Swapping residues in a minibinder against a DUF2294 domain-containing protein

Target sequence: MLTAVSNGMVALLKEFYGRGPTQAKTYYQDDLVVCLLRGGFTRVEETLLDGGRGTAVIEQRMAFQEVMRDRFTAVIEHATGRPVVGFMSGNQQDPDMICEVFVLSPSDLLVEDQHPASASD

Starting binder: NEIPVELPPVEGDPADVKLRDQLSGFLGMMMGRARAFLAAKGATDPERNRRFLRRFYDVVRKALLDYLEEEIAKAN

Computed backbone of the complex, before any changes:
Amino acid sequence: MLTAVSNGMVALLKEFYGRGPTQAKTYYQDDLVVCLLRGGFTRVEETLLDGGRGTAVIEQRMAFQEVMRDRFTAVIEHATGRPVVGFMSGNQQDPDMICEVFVLSPSDLLVEDQHPASASD
Amino acid sequence: NEIPVELPPVEGDPADVKLRDQLSGFLGMMMGRARAFLAAKGATDPERNRRFLRRFYDVVRKALLDYLEEEIAKAN
Repeated sequence: MLTAVSNGMVALLKEFYGRGPTQAKTYYQDDLVVCLLRGGFTRVEETLLDGGRGTAVIEQRMAFQEVMRDRFTAVIEHATGRPVVGFMSGNQQDPDMICEVFVLSPSDLLVEDQHPASASD
Repeated sequence: NEIPVELPPVEGDPADVKLRDQLSGFLGMMMGRARAFLAAKGATDPERNRRFLRRFYDVVRKALLDYLEEEIAKAN
């Protein structure tokens, strides 16, 4: 299951970003899946970093992660068999890493909000 | 009360200290994203929010510690 998440995330980055990370590790605890991805800069990104333009790389990666949300979510749902109810992404260029975090259902965070005394008929 | 955002201190090679500081900063950023997520979900129960932030911290911190430890071992 954890390997399936890591492999799926790497495959998506290869397909849509043009280069996959060199390392991927997935962590699963309770209602959280965390995938830490390392070492996937494209040649263009390496050139921008060498020229001191790291802010542009970070901004592009943030936008990419937002666009890819549904594709990433599908990987997690297929691998875990649980619906994804939250997605958080962060990235950093030095060191090069991306952290993807998914909140799974059922989650303690969501359960009690549905039972306010059955006020809605 | 307060969830620490700094990884354990490391000694020796300045590159290892720098990496630890960079990963501590990243952990802080991810905790900010977790708080923003709770706000976006309209999550207002303080106890449930605290438990979620602790779970989030524990898992992300473990991932970052594993990375830090791997890099220190390579450098030595």

All structures here are computed rather than measured, and each change in binding reflects how a predictive model rated that mutant's interface.

The first mutant combined p.Gln22Leu, p.Met30Val and p.Ala63Trp. On the binder's first helix, Gln22 had hydrogen-bonded to the target's Asp94 and Met30 had touched its Cys99; on the second, Ala63 had faced its Tyr27 and Leu36. The calculation disfavored the trio, so the starting design remained the parent, the running best on which each mutant was built. Leucine lost the hydrogen bonds, valine hardly reached Cys99, and tryptophan left Tyr27 to stretch toward the target's Lys25, Arg38 and Met97. Any of these could have contributed.

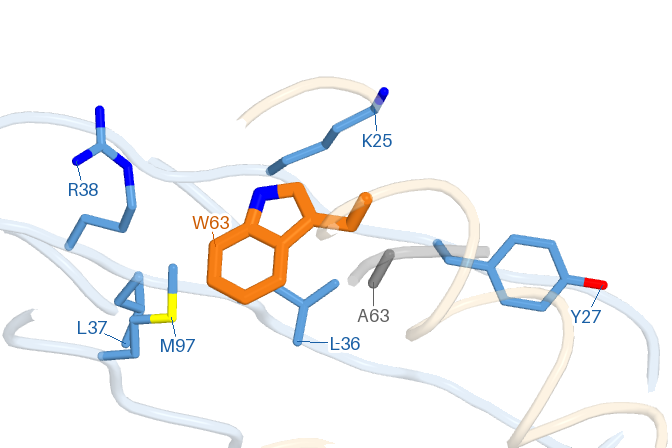
The p.Ala63Trp swap near the target's Lys25, Tyr27, Leu36 and Arg38, with the old side chain gray, the new one orange and target residues blue. Here and below, any dashes link polar atoms that lie close in one sampled model; only those that persist from model to model count as bonds in the text.

Next, p.Met30Arg alone replaced the methionine resting against the target's Cys99. The predicted effect was neutral, and the parent stayed. Arginine kept that contact, probably because its long hydrocarbon stem can stand in for methionine.

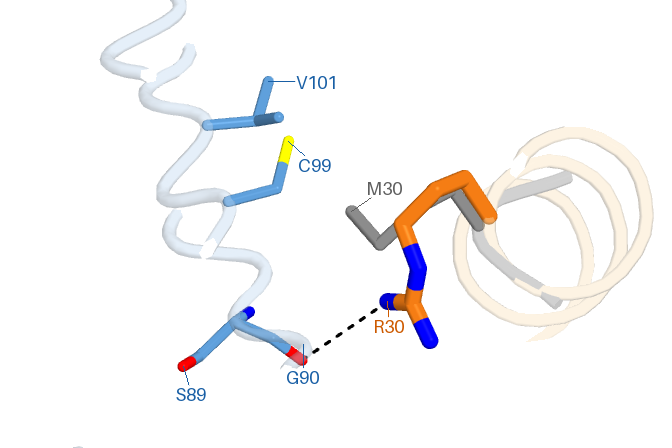
The p.Met30Arg swap beside the target's Ser89, Gly90, Cys99 and Val101.

The swaps p.Asp16Leu, p.Ser24Gln and p.Ala34Gly all fell in the first helix. Of the old residues, only Ala34 grazed the target, at Met88. This mutant was favored by the calculation and became the parent. Glycine still only grazed Met88, and the other two made no lasting contact, so the interface does not explain the gain.

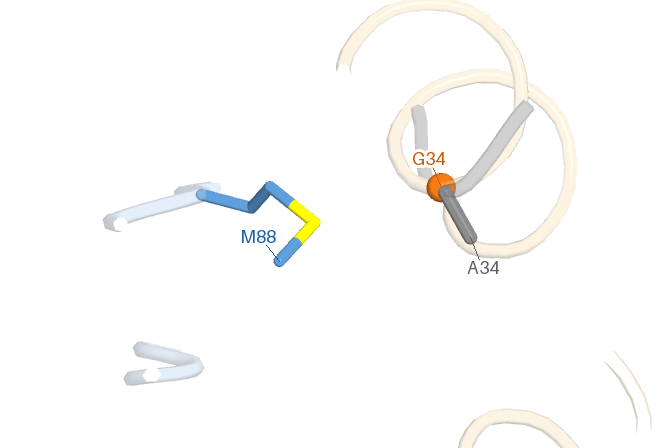
The p.Ala34Gly swap next to the target's Met88.

With p.Lys18Phe, p.Glu70Phe and p.Glu71Ala, three charged residues were replaced. Lys18 had formed a salt bridge with the target's Asp94, Glu70 with its Lys25 and Arg38, and Glu71 with Arg38. The calculation was indifferent, and the parent was kept. Phe18 leaned on Asp94, Phe70 brushed Arg38 and Ala71 lost contact. Salt bridges at an interface's edge compete with water, which may explain why these seemed dispensable.

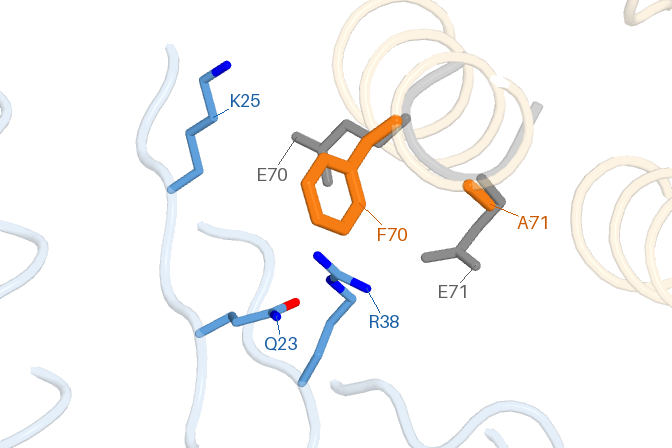
The p.Glu70Phe and p.Glu71Ala swaps with the target's Gln23, Lys25 and Arg38.

Another mutant carried p.Phe37Glu, p.Ala43Leu and p.Phe52Ile. The binder's two phenylalanines, one per helix, had covered the target's Leu32, Gly86, Met88, Val103 and Leu109, while Ala43 in the connecting loop had skimmed Leu109. The predicted effect was negative. Glu37 retained only Met88, Ile52 only Leu109, and Leu43 nothing. A charge and a smaller side chain probably suited this greasy patch less well than the rings.

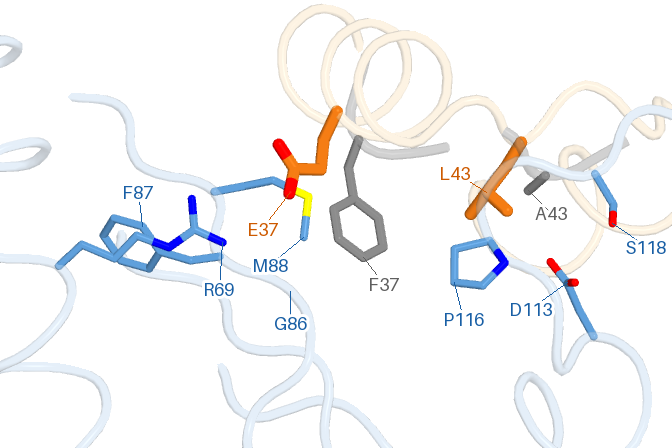
The p.Phe37Glu and p.Ala43Leu swaps, with target residues including Gly86, Phe87 and Met88.

Then p.Ala43Leu was paired with p.Glu47Lys and p.Glu70Asp. Ala43 had lain just within reach of the target's Leu109, Glu47 had no steady partner, and Glu70 had bridged to the target's Lys25 and Arg38. The calculation had no preference. Leu43 now met the target's Leu109 and Leu110, while Lys47 and the shorter Asp70 made no contact. Tolerance of Leu43 here points toward the phenylalanine swaps as the previous mutant's problem.

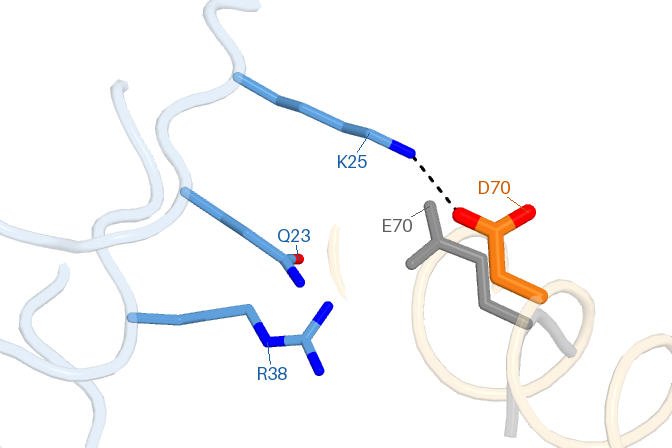
The p.Glu70Asp swap near the target's Gln23, Lys25 and Arg38.

The next set was p.Leu23Gln, p.Phe26Leu and p.Glu71Ile. Leu23 had touched the target's Met97, Phe26 had spread across its Gly90, Asn91, Gln92, Met97 and Cys99, and Glu71 had paired with its Arg38. The calculation disfavored this mutant. Gln23 still met Met97, Leu26 no longer reached Cys99, and Ile71 lost contact. Since Glu71 had been removed before without evident cost, thinner hydrophobic cover around Met97 and Cys99 is a plausible cause.

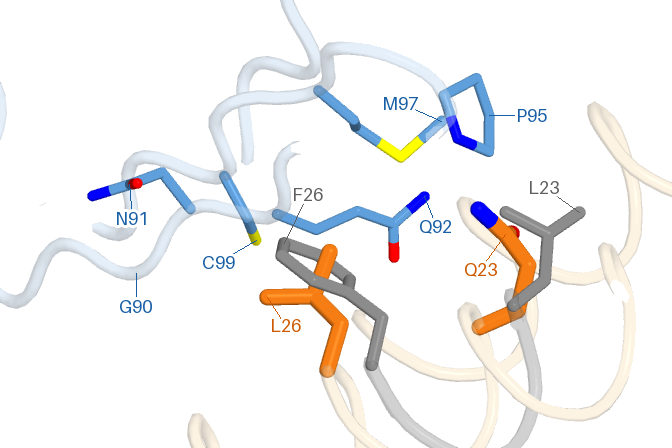
The p.Phe26Leu and p.Leu23Gln swaps over the target's Gly90, Asn91, Gln92, Met97 and Cys99.

In the mutant with p.Gln22Met, p.Lys41Leu and p.Arg51Ser, the outgoing residues had respectively touched the target's Pro95, hydrogen-bonded to its Val85 backbone and formed a salt bridge with its Asp108. Predicted binding was essentially unchanged. Met22 made only glancing contacts and Ser51 none, but Leu41 settled against the target's Leu109 and Leu110. Either the polar contacts mattered little or the new packing offset their loss.

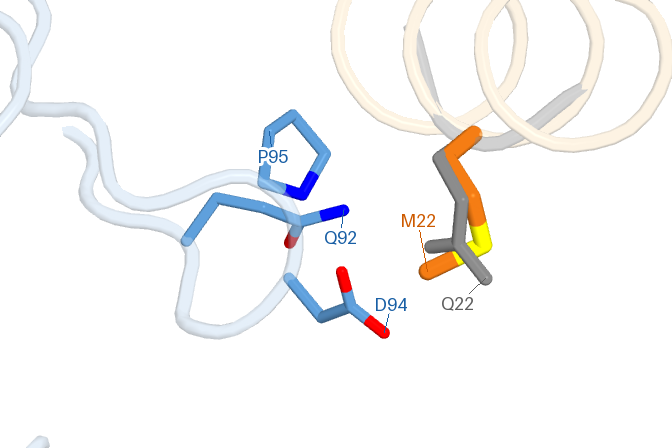
The p.Gln22Met swap beside the target's Gln92, Asp94 and Pro95.

A single swap, p.Asn1Ser, changed the binder's N-terminal residue, which had no steady contact with the target. The predicted effect was positive, and this mutant became the parent. Serine made no contact either, leaving the gain without an explanation at the interface.

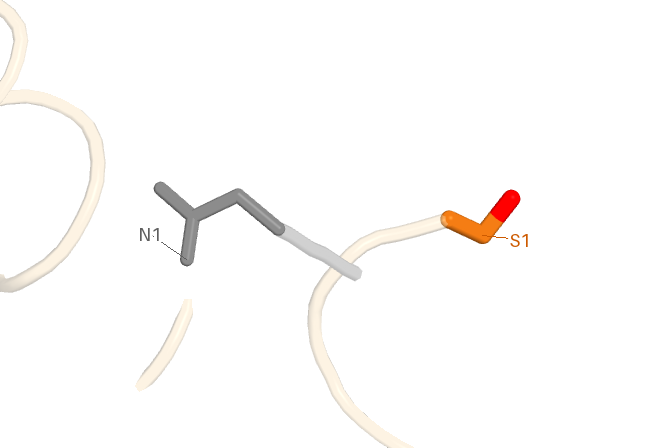
The p.Asn1Ser swap, with the old binder laid onto the new pose and no target residue close enough to draw.

Next came p.Leu38Asp, p.Thr44Ser and p.Tyr67Asn. Leu38 had rested on the target's Leu109, Thr44 had been free of contacts, and Tyr67 had lain against the target's Leu36, Arg38, Pro95 and Met97. This combination was disfavored by the calculation. Asp38 scarcely reached Leu109, and Asn67 was left with a hydrogen bond to Arg38. Small polar residues probably could not replace the lost nonpolar surface.

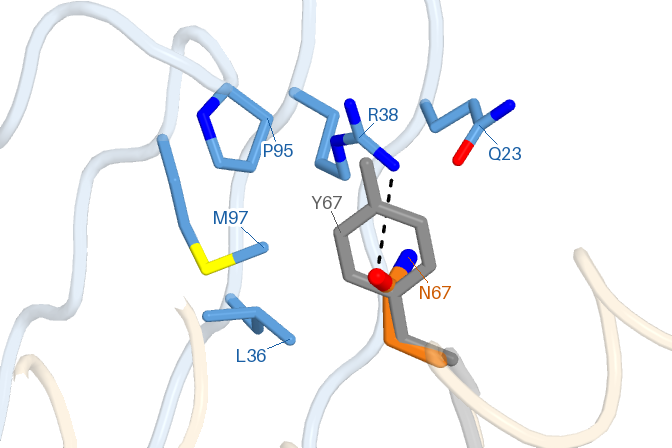
The p.Tyr67Asn swap among the target's Leu36, Arg38, Pro95 and Met97.

The swaps p.Gly42Ala, p.Arg55Phe and p.Glu71Thr were made together. Gly42 had touched nothing on the target, Arg55 had lain against its Asp30 and formed a salt bridge with Asp31, and Glu71 had paired with its Arg38. The effect on predicted binding was negative. Phe55 contacted the target's Gln29, Asp30, Leu32 and Leu109, while Ala42 and Thr71 had no partners. That acidic loop may prefer a positive charge to extra packing, though replacing the binder's loop glycine could also have mattered.

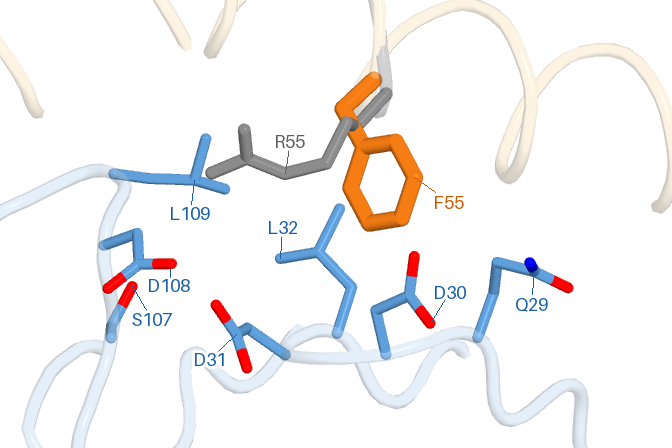
The p.Arg55Phe swap near the target's Gln29, Asp30, Asp31, Leu32 and Leu109.

On its own, p.Tyr67Phe removed the hydroxyl from the ring lying against the target's Leu36, Arg38, Pro95 and Met97. The calculation neither favored nor disfavored it, and the parent stayed. Phenylalanine kept those contacts except Leu36, suggesting that the ring did most of the work.

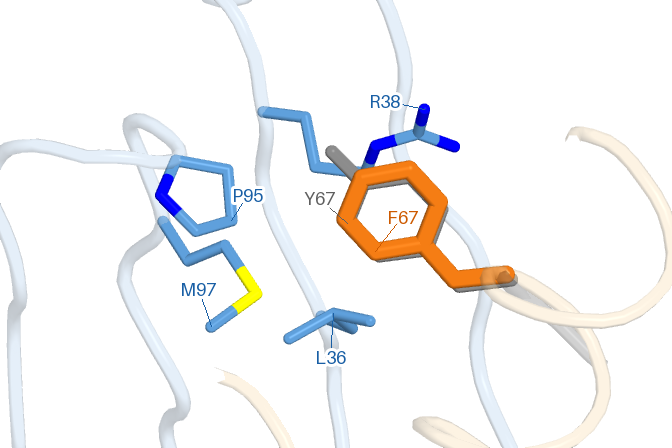
The p.Tyr67Phe swap with the target's Leu36, Arg38, Pro95 and Met97.

Another mutant joined p.Asn49Trp, p.Arg55Asn and p.Ala63Trp along the second helix. Asn49 had brushed the target's Leu109, Arg55 had engaged its Asp30 and Asp31, and Ala63 had faced its Tyr27 and Leu36. The predicted effect was strongly negative. Trp49 found no partner and Asn55 lost the salt bridge. Trp63 kept alanine's contacts, but the binder's neighboring Leu64 and Asp66 lost their packing with those same target residues, as though the bulky ring had wedged the helix away.

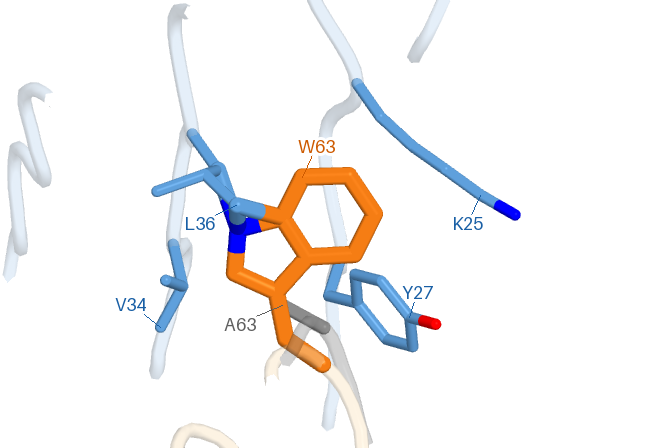
The p.Ala63Trp swap against the target's Lys25, Tyr27, Val34 and Leu36.

The following set was p.Arg48Thr, p.Phe52Leu and p.Tyr67Trp. Arg48 had skimmed the target's Asp108, Val111 and Asp113; Phe52 had touched its Leu32, Val103 and Leu109; and Tyr67 its Leu36, Arg38, Pro95 and Met97. The calculation disfavored the result. Thr48 made no contact, Leu52 held only Leu109, and Trp67 lost Pro95 and Met97. Leucine thus fell short just as isoleucine had, and the larger ring at 67 covered less, so shape probably mattered as well as hydrophobicity.

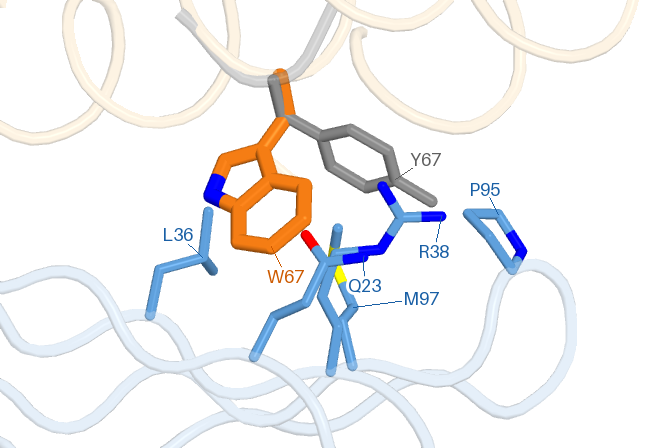
The p.Tyr67Trp swap near the target's Leu36, Arg38, Pro95 and Met97.

With p.Met30Pro, p.Lys62Gly and p.Ala63Gly, both helices changed. Met30 had touched the target's Cys99, Lys62 its Tyr27, and Ala63 its Tyr27 and Leu36. This mutant was heavily disfavored by the calculation. Pro30 and Gly62 lost contact, and Gly63 retained only faint ones. Proline interrupts helical hydrogen bonding and adjacent glycines add flexibility, so the helices themselves may have suffered.

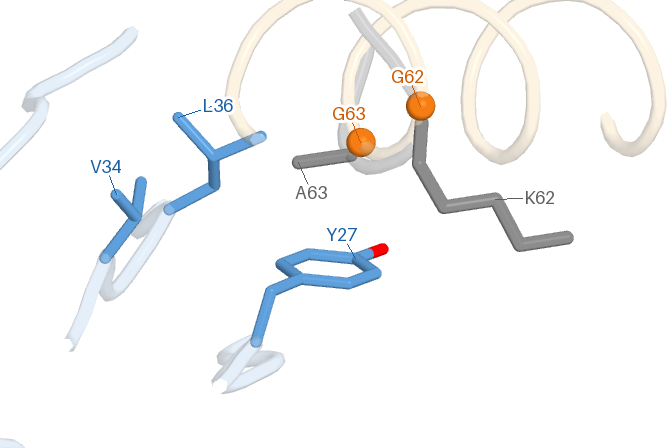
The p.Ala63Gly and p.Lys62Gly swaps opposite the target's Tyr27, Val34 and Leu36.

The lone swap p.Arg48His replaced an arginine loosely touching the target's Asp108, Val111 and Asp113. Its predicted effect was negligible. Histidine rested against Asp108, and this peripheral site apparently did not need arginine.

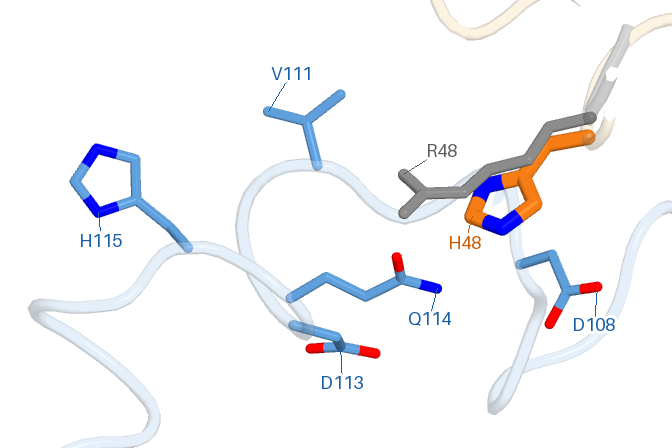
The p.Arg48His swap near the target's Asp108, Val111 and Asp113.

Then p.Arg48Glu reversed that residue's charge near the target's Asp108, while p.Glu70Val and p.Glu71Met replaced the glutamates paired with its Arg38. The calculation rated the mutant level with the parent. Glu48 grazed the target's Asp108 and Leu109, and neither Val70 nor Met71 made contact. Charge pairing at these edges again seemed to count for little.

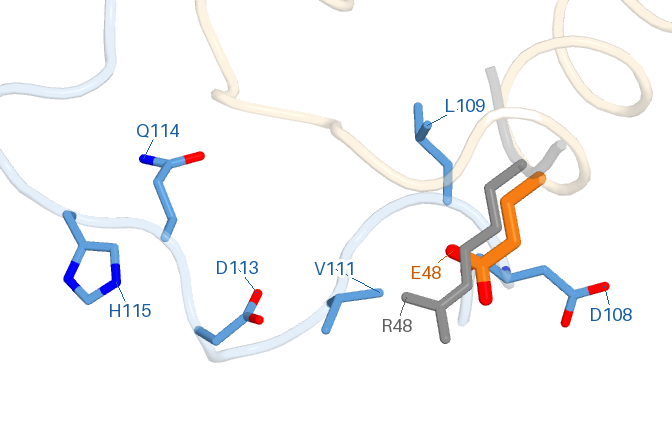
The p.Arg48Glu swap beside the target's Asp108, Leu109, Val111 and Asp113.

In the first helix, p.Arg33Ile replaced a residue hydrogen-bonded to the backbone of the target's Ser89. The predicted effect was neutral, and the parent was retained. Isoleucine leaned on the target's Met88 instead, perhaps trading the hydrogen bond for packing of similar worth.

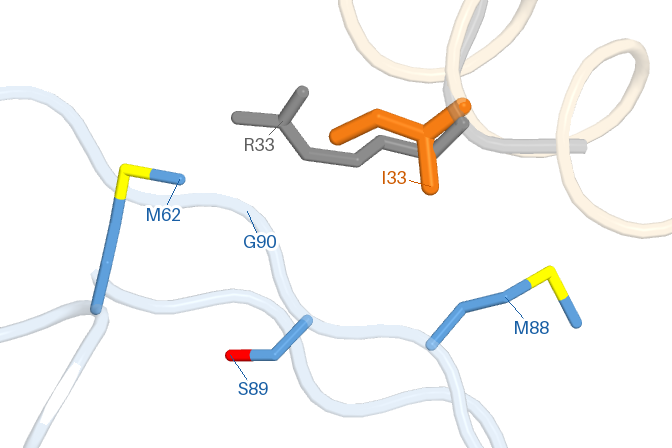
The p.Arg33Ile swap with the target's Met62, Met88, Ser89 and Gly90.

The best design overall carried p.Asn1Ser, p.Asp16Leu, p.Ser24Gln and p.Ala34Gly. The calculation favored it strongly over the start and was confident in its interface, although none of these swaps added a direct contact.

Final binder: SEIPVELPPVEGDPALVKLRDQLQGFLGMMMGRGRAFLAAKGATDPERNRRFLRRFYDVVRKALLDYLEEEIAKAN

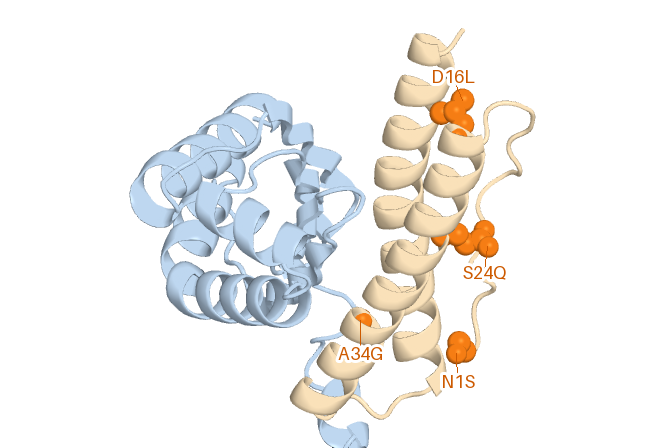
The final complex, with the target pale blue, the binder pale orange and the side chains that differ from the start as orange spheres.

The predictions favor two intact helices laying nonpolar side chains across the target's strands. On the binder, that means Phe26 and Leu23 near the target's Met97, and Phe37, Leu38 and Phe52 on the patch around its Met88, Val103 and Leu109. Position 67 suits tyrosine or phenylalanine, position 30 a long side chain reaching the target's Cys99, position 63 a small alanine facing its Tyr27 and Leu36, and position 55 an arginine beside its Asp31. Most of these preferences are inferred from swaps made in groups.

Binder positions 18, 33, 41, 48, 51, 70 and 71 appear more forgiving. The predictions argue against shrinking the aromatic residues or making them polar, placing tryptophan at 63 or 67, and putting proline at 30 or glycines at 62 and 63.